Student: The target is a bacterial polymerase beta nucleotidyltransferase domain-containing protein.

Target sequence: MKIKKYLINNDEKDKILESIKCILNSMPEIIFAYVHGSFLEPKGFGDIDIAVYLKDENFSDKIINYEIELEIKLEEKLKYPVDVRVLNFAPLSFQYQTIKSGILLVEKDGDRRVEFQTRTLDFYFDFAPFRKQYLKEVLRLGD

Starting minibinder: HLSKEERKEIVAISEKIIPVLAEAIKTVYPLLAKYGQNHPPLRRILKALKKEMRAVKRAKRRAQ

Backbone model:
Amino acid sequence: MKIKKYLINNDEKDKILESIKCILNSMPEIIFAYVHGSFLEPKGFGDIDIAVYLKDENFSDKIINYEIELEIKLEEKLKYPVDVRVLNFAPLSFQYQTIKSGILLVEKDGDRRVEFQTRTLDFYFDFAPFRKQYLKEVLRLGD
Amino acid sequence: HLSKEERKEIVAISEKIIPVLAEAIKTVYPLLAKYGQNHPPLRRILKALKKEMRAVKRAKRRAQ
């Protein structure tokens, strides 16, 4: 399957990021958000990857619906495909990759953002397959 | 130019399809965690499912 790629200059990317920032800031349930993925690279991109952290963590059954509705909303305003992931219950590997390679775009609660990043880094290195397996073997008898 | 009956039927089928697509997407996320967030076949499947869910939601909105 062909994947459409967009190649736009940095000034156009900056305008897109400002539009995303304005839209996400207007949504009270979003407390911080990152842009990540190929949009941040000089090569072309197929979509704009956005990761959001939501205020209410009782959202788990509605996460997919929320992601899709936000993708629709953003694409209508930006004229580019958007991929949205909610960070609150995303796999640890996704949370880490977002922190590692993404850019913080919105931050309404800095204490919660720092807490998220600190916990994610701590958990990721504790749960890395090599470290996780090693700790299991060494510490298993020490329950 | 859709009739009122056609619009009601499109809304009804869309409401049945959307939860099925949401469940399919929920199934792919753990596999991406297991095999890598950038795993090419799984990412293609995820993007296709999301594209279909967006299309169905848009069709429902236009028919309402």
């Amino acid at each position: 399957m062909k994947i459409k790629k967009y190649l736009i200059n940095n000034d156009e990317k900056d305008k897109i990021l400002e539009s995303i920032k304005c839209i996400l800031n207007s949504m009270p349930e979003i407390i911080f958000a990152y842009v990540h993925g190929s949009f941040l690279e000089p090569k072309g991109f197929g979509d704009i990857d956005i990761a959001v952290y939501l205020k209410d963590e009782n959202f788990s059954d509605k996460i997919i619906n929320y992601e899709i509705e936000l993708e629709i909303k953003l694409e209508e305003k930006l004229k580019y495909p958007v991929d949205v992931r909610v960070l609150n219950f995303a796999p640890l590997s996704f949370q880490y990759q977002t922190i590692k390679s993404g850019i913080l775009l919105v931050e309404k609660d800095g204490d919660r953002r720092v807490e998220f990043q600190t916990r994610t880094l701590d958990f990721y290195f504790d749960f890395a397959p090599f470290r996780k397996q090693y700790l299991k073997e060494v510490l298993r008898l020490g329950d | 130019h859709l009739s009122k009956e056609e619009r009601k039927e499109i809304v009804a089928i869309s409401e049945k399809i959307i939860p099925v697509l949401a469940e399919a997407i929920k199934t792919v996320y753990p596999l991406l965690a297991k095999y890598g967030q950038n795993h090419p076949p799984l990412r293609r499947i995820l993007k296709a499912l999301k594209k279909e869910m967006r299309a169905v939601k848009r069709a429902k909105r236009r028919a309402q």

All structures and binding effects here are computed and would need confirming by experiment.

How would Ile25Phe + Arg54Met + Arg58Glu change the binder's engagement with the target?

Tutor: It greatly weakens predicted engagement, and the binder sits differently. Its two arginines formed salt bridges with target Glu71 and Glu75; Met54 keeps only the contact with target Ile72, and Glu58 finds no stable partner. Ile25 rested against target Ile64, whereas Phe25 just grazes Asn65. Lost charge pairing probably contributes.

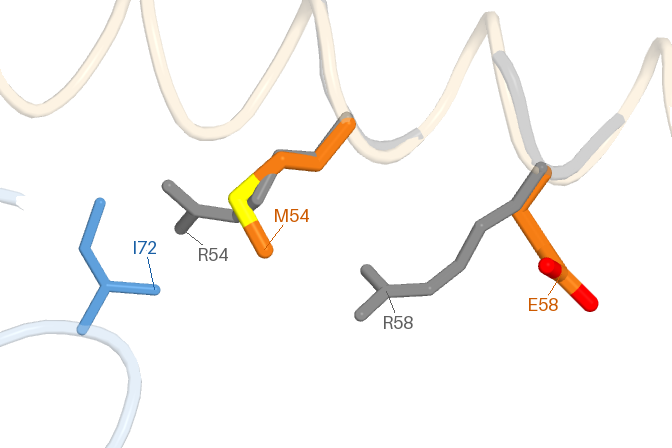
Arg54Met + Arg58Glu near target Ile72, with the old binder overlaid on the new pose, old side chains gray, new ones orange and target residues blue. Throughout, dashed lines are the polar contacts of just the one model drawn; the text counts only contacts that most of the models share.

Student: Does binding go down after Ile25Tyr + Tyr29Glu + Arg54Gln?

Tutor: Yes, predicted binding plunges, and the binder cannot be placed reliably. Tyr29 hydrogen-bonded to target Glu67, which a glutamate might repel, while neutral Gln54 cannot replace the salt bridge to target Glu71.

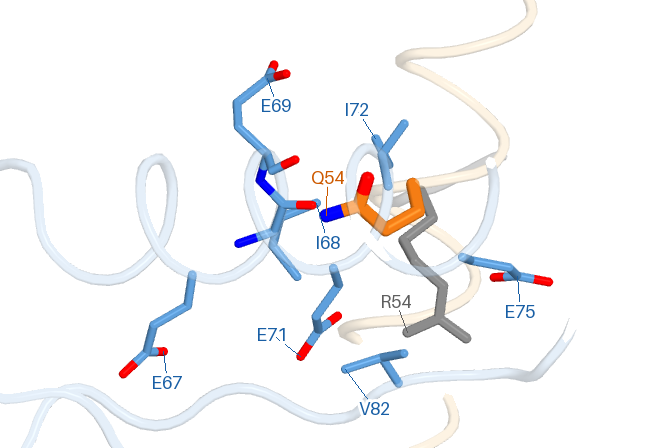
Arg54Gln overlaid on the earlier pose, near target Ile68, Glu71, Ile72 and Glu75.

Student: Does Lys50Met + Met53Ser + Arg58Asn sacrifice binding strength?

Tutor: Yes, much of the predicted strength goes, and no trustworthy complex emerges. Lys50 paired with target Glu71 and Asp83 and hydrogen-bonded to the Val84 backbone, which methionine cannot do. Shrinking Met53, which touched target Ile64 and Ile68, or removing Arg58's charge may also matter.

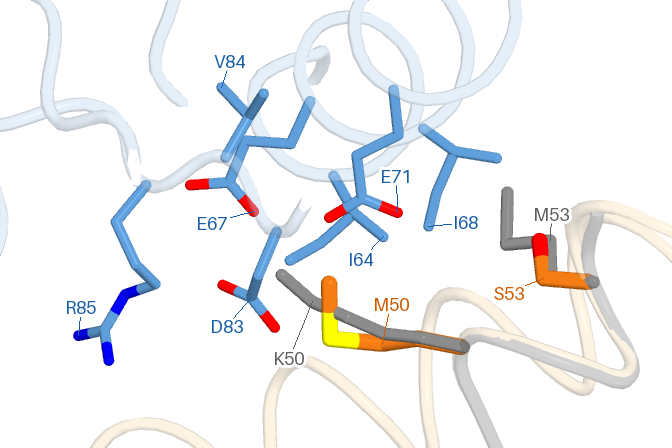
Lys50Met + Met53Ser overlaid on the earlier pose, near target Ile64, Ile68, Glu71, Asp83 and Val84.

Student: Could Ile25Leu + Lys26Arg + Ala33Ile cost the binder some grip?

Tutor: Yes, the modelled grip loosens sharply. Leu25 still meets target Ile64, but Arg26 hardly reaches it, and binder Ala22 and Met53 lose it. Ile33 only brushes target Pro91, where alanine nestled. The poorer packing seems to outweigh a new salt bridge from Lys50 to target Glu67.

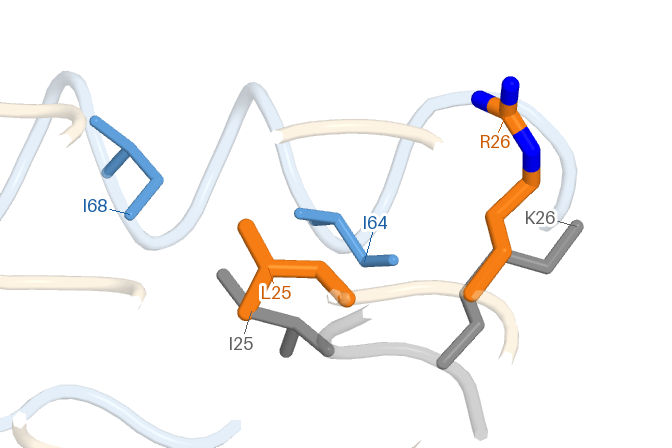
Ile25Leu + Lys26Arg beside target Ile64 and Ile68.

Student: Relative to the template, our best design so far, would Asn38Gly + Met53Tyr + Arg54Glu raise or lower binding?

Tutor: It is expected to lower it greatly, leaving the binder's placement uncertain. Glu54 may repel target Glu71, the arginine's former partner. Tyr53 could also crowd target Ile64 and Ile68, and Gly38 could slacken the binder's loop.

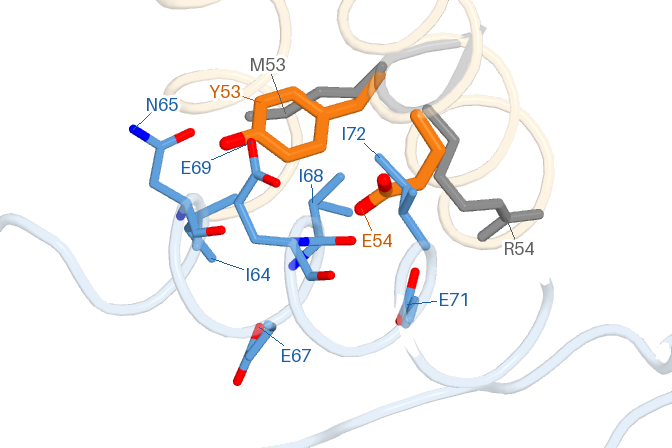
Met53Tyr + Arg54Glu overlaid on the earlier pose, near target Ile64, Ile68 and Glu71.

Student: How would Ile25Leu + Ala33Asn + Lys57Asn change engagement?

Tutor: It severely weakens computed engagement, with no dependable structure to inspect. Lys57 lay along target Ile68 and Ile72 while bonding to Asn65 and Glu69; asparagine is uncharged and probably too short for that. Asn33 also puts a polar group where alanine met target Pro91.

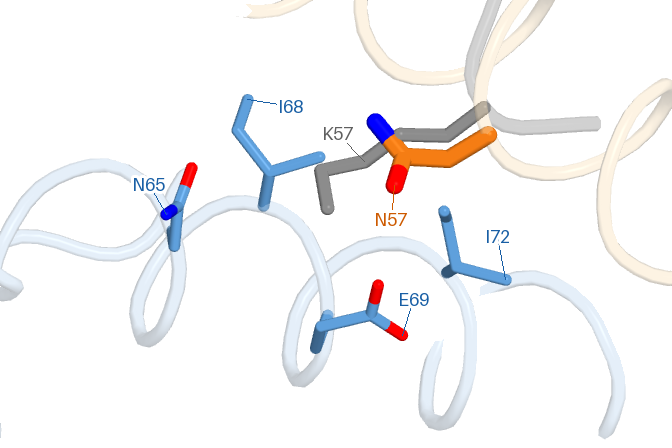
Lys57Asn with target Asn65, Ile68, Glu69 and Ile72.

Student: Does binding drop after Met53Ser + Lys57His?

Tutor: No, predicted binding rises instead, and this variant becomes the template. His57 lies against target Asn65, Ile68, Glu69 and Ile72, hydrogen-bonding to Glu69 in place of lysine's salt bridge. Ser53 keeps target Ile68 but releases Ile64. Binder Lys50 and Arg58 gain packing against target Glu71 and Ile72, respectively, so the second helix may settle more snugly. Met53Ser was therefore perhaps not the problem when it accompanied Lys50Met + Arg58Asn.

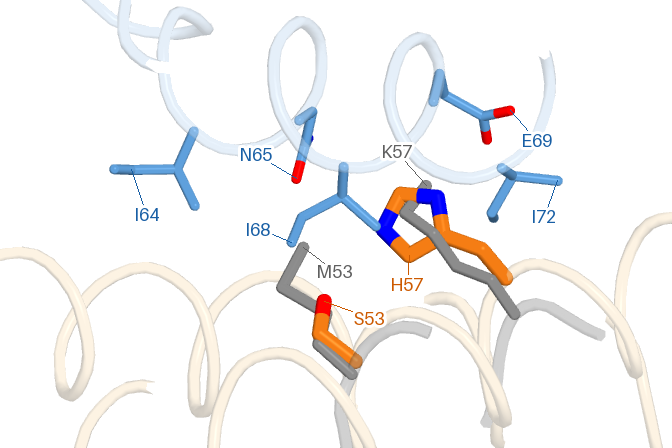
Met53Ser + Lys57His with target Ile64, Asn65, Ile68, Glu69 and Ile72.

Student: Does Asn38Asp + Arg54Lys + Arg58Leu sacrifice strength?

Tutor: No, predicted strength is roughly preserved, and the template stays. Lys54 retains the salt bridges to target Glu71 and Glu75, suggesting that either positive side chain serves. Leu58 keeps target Ile72 but cannot pair with Glu75. Asp38 has no lasting contact, while a new bridge from binder Arg43 to target Asp49 may offer compensation.

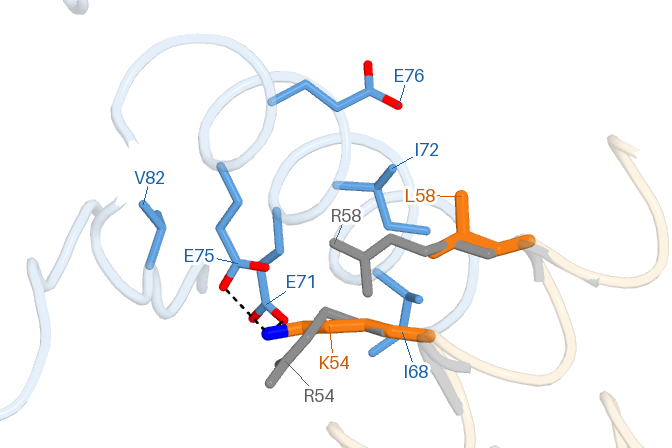
Arg54Lys + Arg58Leu with target Glu71, Ile72 and Glu75.

Student: Could Glu23Ala + Gln37Glu + Pro41Ala cost some grip?

Tutor: No, the modelled grip tightens, and all three substitutions enter the template. Glu37 keeps glutamine's contacts with target Phe94 and Gln97 and adds a hydrogen bond to Ser93 that the previous template lacked. Lys50 also gains a bridge to target Glu67. Neither alanine steadily touches the target, so any contribution from them is presumably indirect.

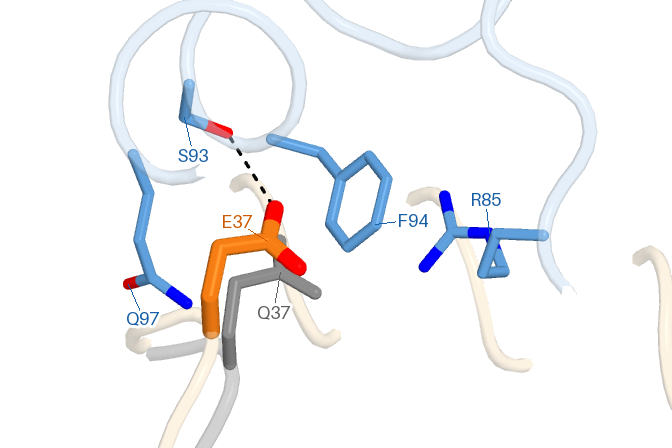
Gln37Glu with target Arg85, Ser93, Phe94 and Gln97.

Student: Would Glu15Asp + Lys26Gln + Pro30Asp raise or lower binding relative to that template?

Tutor: Raise it, the prediction says, making this the new template. The contacts don't explain why: Gln26 meets target Ile64 as lysine did, binder positions 15 and 30 still have no stable contact, and Glu37 loses target Gln97. Removing a proline might steady the first helix.

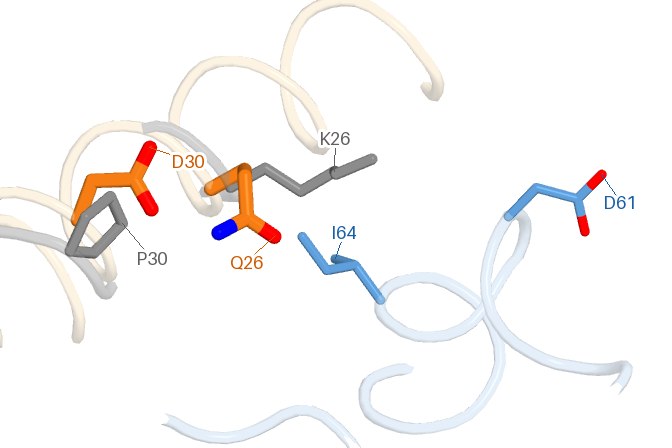
Lys26Gln + Pro30Asp near target Asp61 and Ile64.

Student: How would Gln26Lys + Glu37Asp + His57Met change engagement?

Tutor: It weakens predicted engagement substantially. Met57 covers the same target residues as histidine but cannot hydrogen-bond to Glu69, and Lys26 leaves target Ile64. The shorter Asp37 bonds to target Ser93 and the Phe94 backbone but loses its packing, while binder Asn38 loses its hydrogen bond to target Gln97. Any of these could matter.

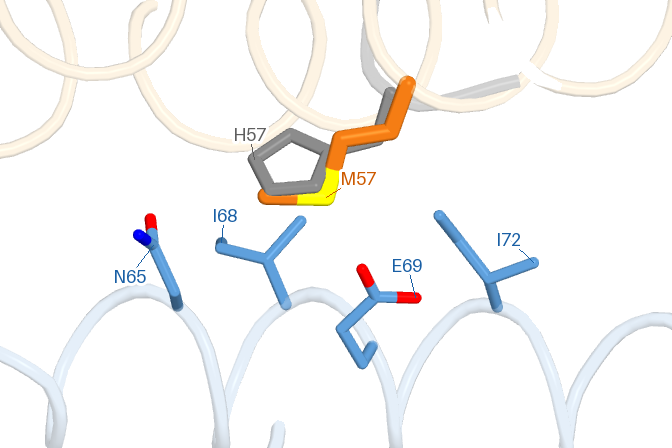
His57Met with target Asn65, Ile68, Glu69 and Ile72.

Student: Does binding go down with Arg43Gln + Ala48Tyr + Arg58Phe?

Tutor: Yes, computed binding falls. Arg58 leaned on target Ile72 and paired with Glu75, whereas Phe58 merely skims Ile72 and Glu76. Tyr48 gains a contact with target Met1, apparently too little to compensate, and binder position 43 has no steady partner either way.

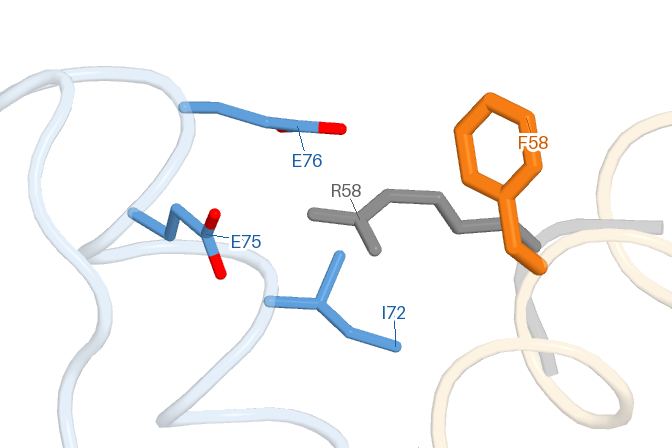
Arg58Phe with target Ile72, Glu75 and Glu76.

Student: Does Ala22Pro + Arg43His + Arg58Lys sacrifice strength?

Tutor: Yes, the predicted loss is large. Pro22 still touches target Ile64, Lys58 keeps target Ile72 and Glu75, and His43 remains unengaged. However, Arg54 loses target Ile68, and His57 loses target Asn65 and its hydrogen bond to Glu69. Proline lacks the backbone hydrogen a helix uses, so it may distort the first helix and disturb the overall fit.

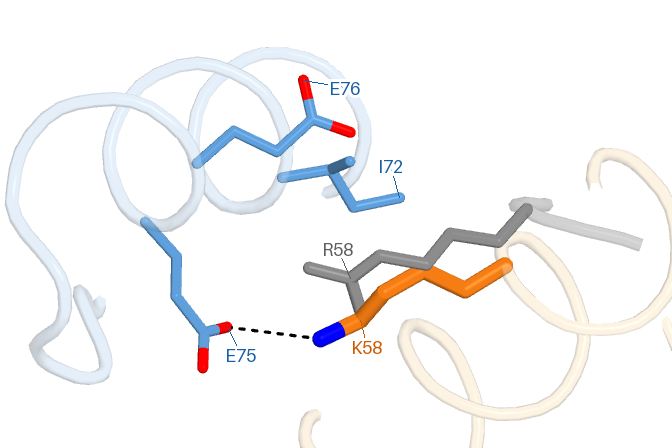
Arg58Lys with target Ile72, Glu75 and Glu76.

Student: Could Ile18Glu + Ile25Tyr + Glu37Asn cost some grip?

Tutor: Yes, the expected grip is far looser. Tyr25 keeps target Ile64 and adds Ile68 and a hydrogen bond to Glu67, but binder Tyr29 loses Ile64, perhaps displaced by the larger neighbor. Glu18 gives up a faint contact with target Asn65, and Asn37 still bonds to target Ser93 but packs less. Extra contacts at one position need not improve the whole.

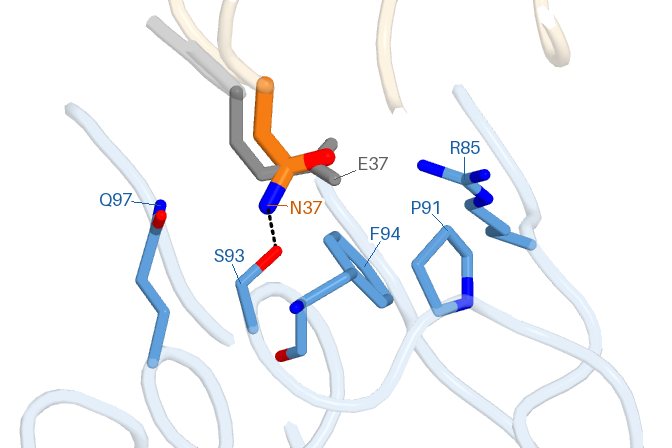
Glu37Asn with target Ser93, Phe94 and Gln97.

Student: Against the template, would Ile25Val + Ala33Met raise or lower binding?

Tutor: Lower it, by the prediction. Val25 and Met33 retain target Ile64 and Pro91, respectively, but the binder's loop changes partners: Glu37 leaves target Ser93 for a salt bridge with Arg85, and Asn38 loses its bond to target Gln97. The bulkier Met33 may be nudging the loop.

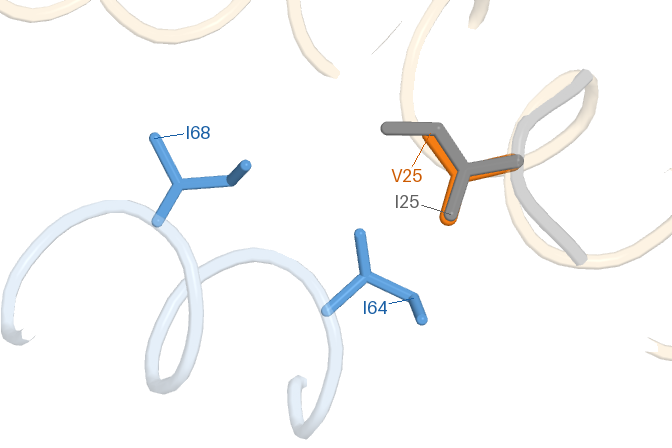
Ile25Val beside target Ile64 and Ile68.

Student: How would Tyr29Glu + Arg44Met + His57Arg change engagement?

Tutor: It greatly weakens modelled engagement. Glu29 pairs with target Arg85, but loses Ile64 and puts a negative charge beside Glu67, tyrosine's hydrogen-bond partner. That looks the likeliest cause, since Arg57 still bonds to the target, through Asn65 and Glu69, and binder position 44 only grazes target Met1 either way.

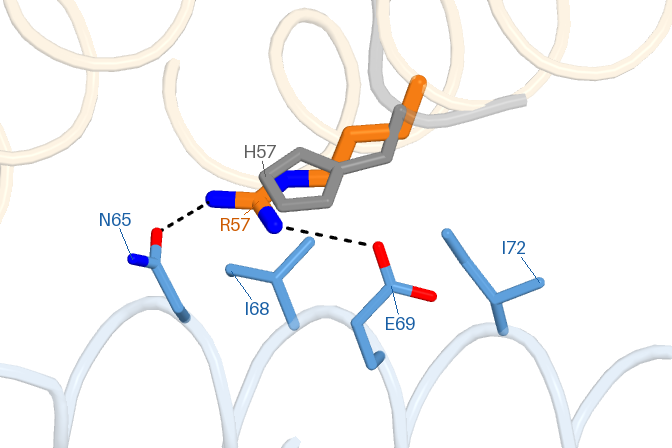
His57Arg with target Asn65, Ile68, Glu69 and Ile72.

Student: Which design comes out best?

Tutor: The one carrying Glu15Asp + Glu23Ala + Lys26Gln + Pro30Asp + Gln37Glu + Pro41Ala + Met53Ser + Lys57His. Its interface is confidently modelled, and its predicted binding is far better than the start's.

Final sequence: HLSKEERKEIVAISDKIIPVLAAAIQTVYDLLAKYGENHPALRRILKALKKESRAVHRAKRRAQ

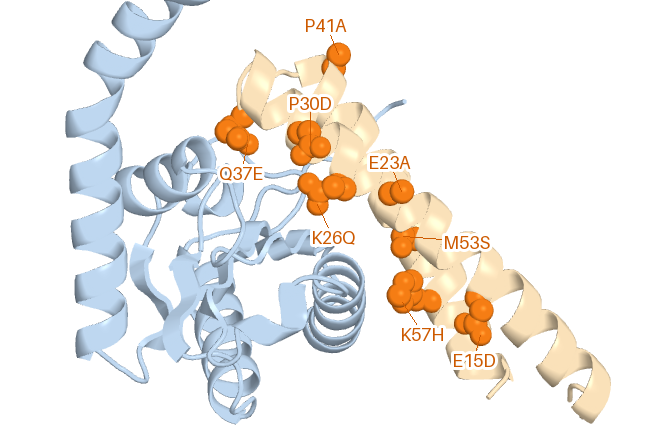
The final complex, with the target pale blue, the binder pale orange and side chains that differ from the start as orange spheres.

Student: What does this target want from a binder?

Tutor: Substitutions came in groups, so individual preferences are inferences. On the binder's first helix, the predictions favor Ala22, Ile25 and Gln26 around target Ile64, Tyr29 packing there and bonding to target Glu67, and a small Ala33 against target Pro91. In the loop, they favor Glu37 and Asn38 hydrogen-bonding to target Ser93 and Gln97.

On the second helix, they favor positive side chains at 47, 50 and 54 facing target Asp47, Asp83, Glu71 and Glu75, with small Ser53 beside a His57 that both packs and bonds to target Glu69. Position 58 suits arginine, or perhaps leucine, against target Ile72. They discourage acids at binder positions 29 and 54, losing Lys50's charge, aromatic rings at 25, larger residues at 33 and proline within the first helix.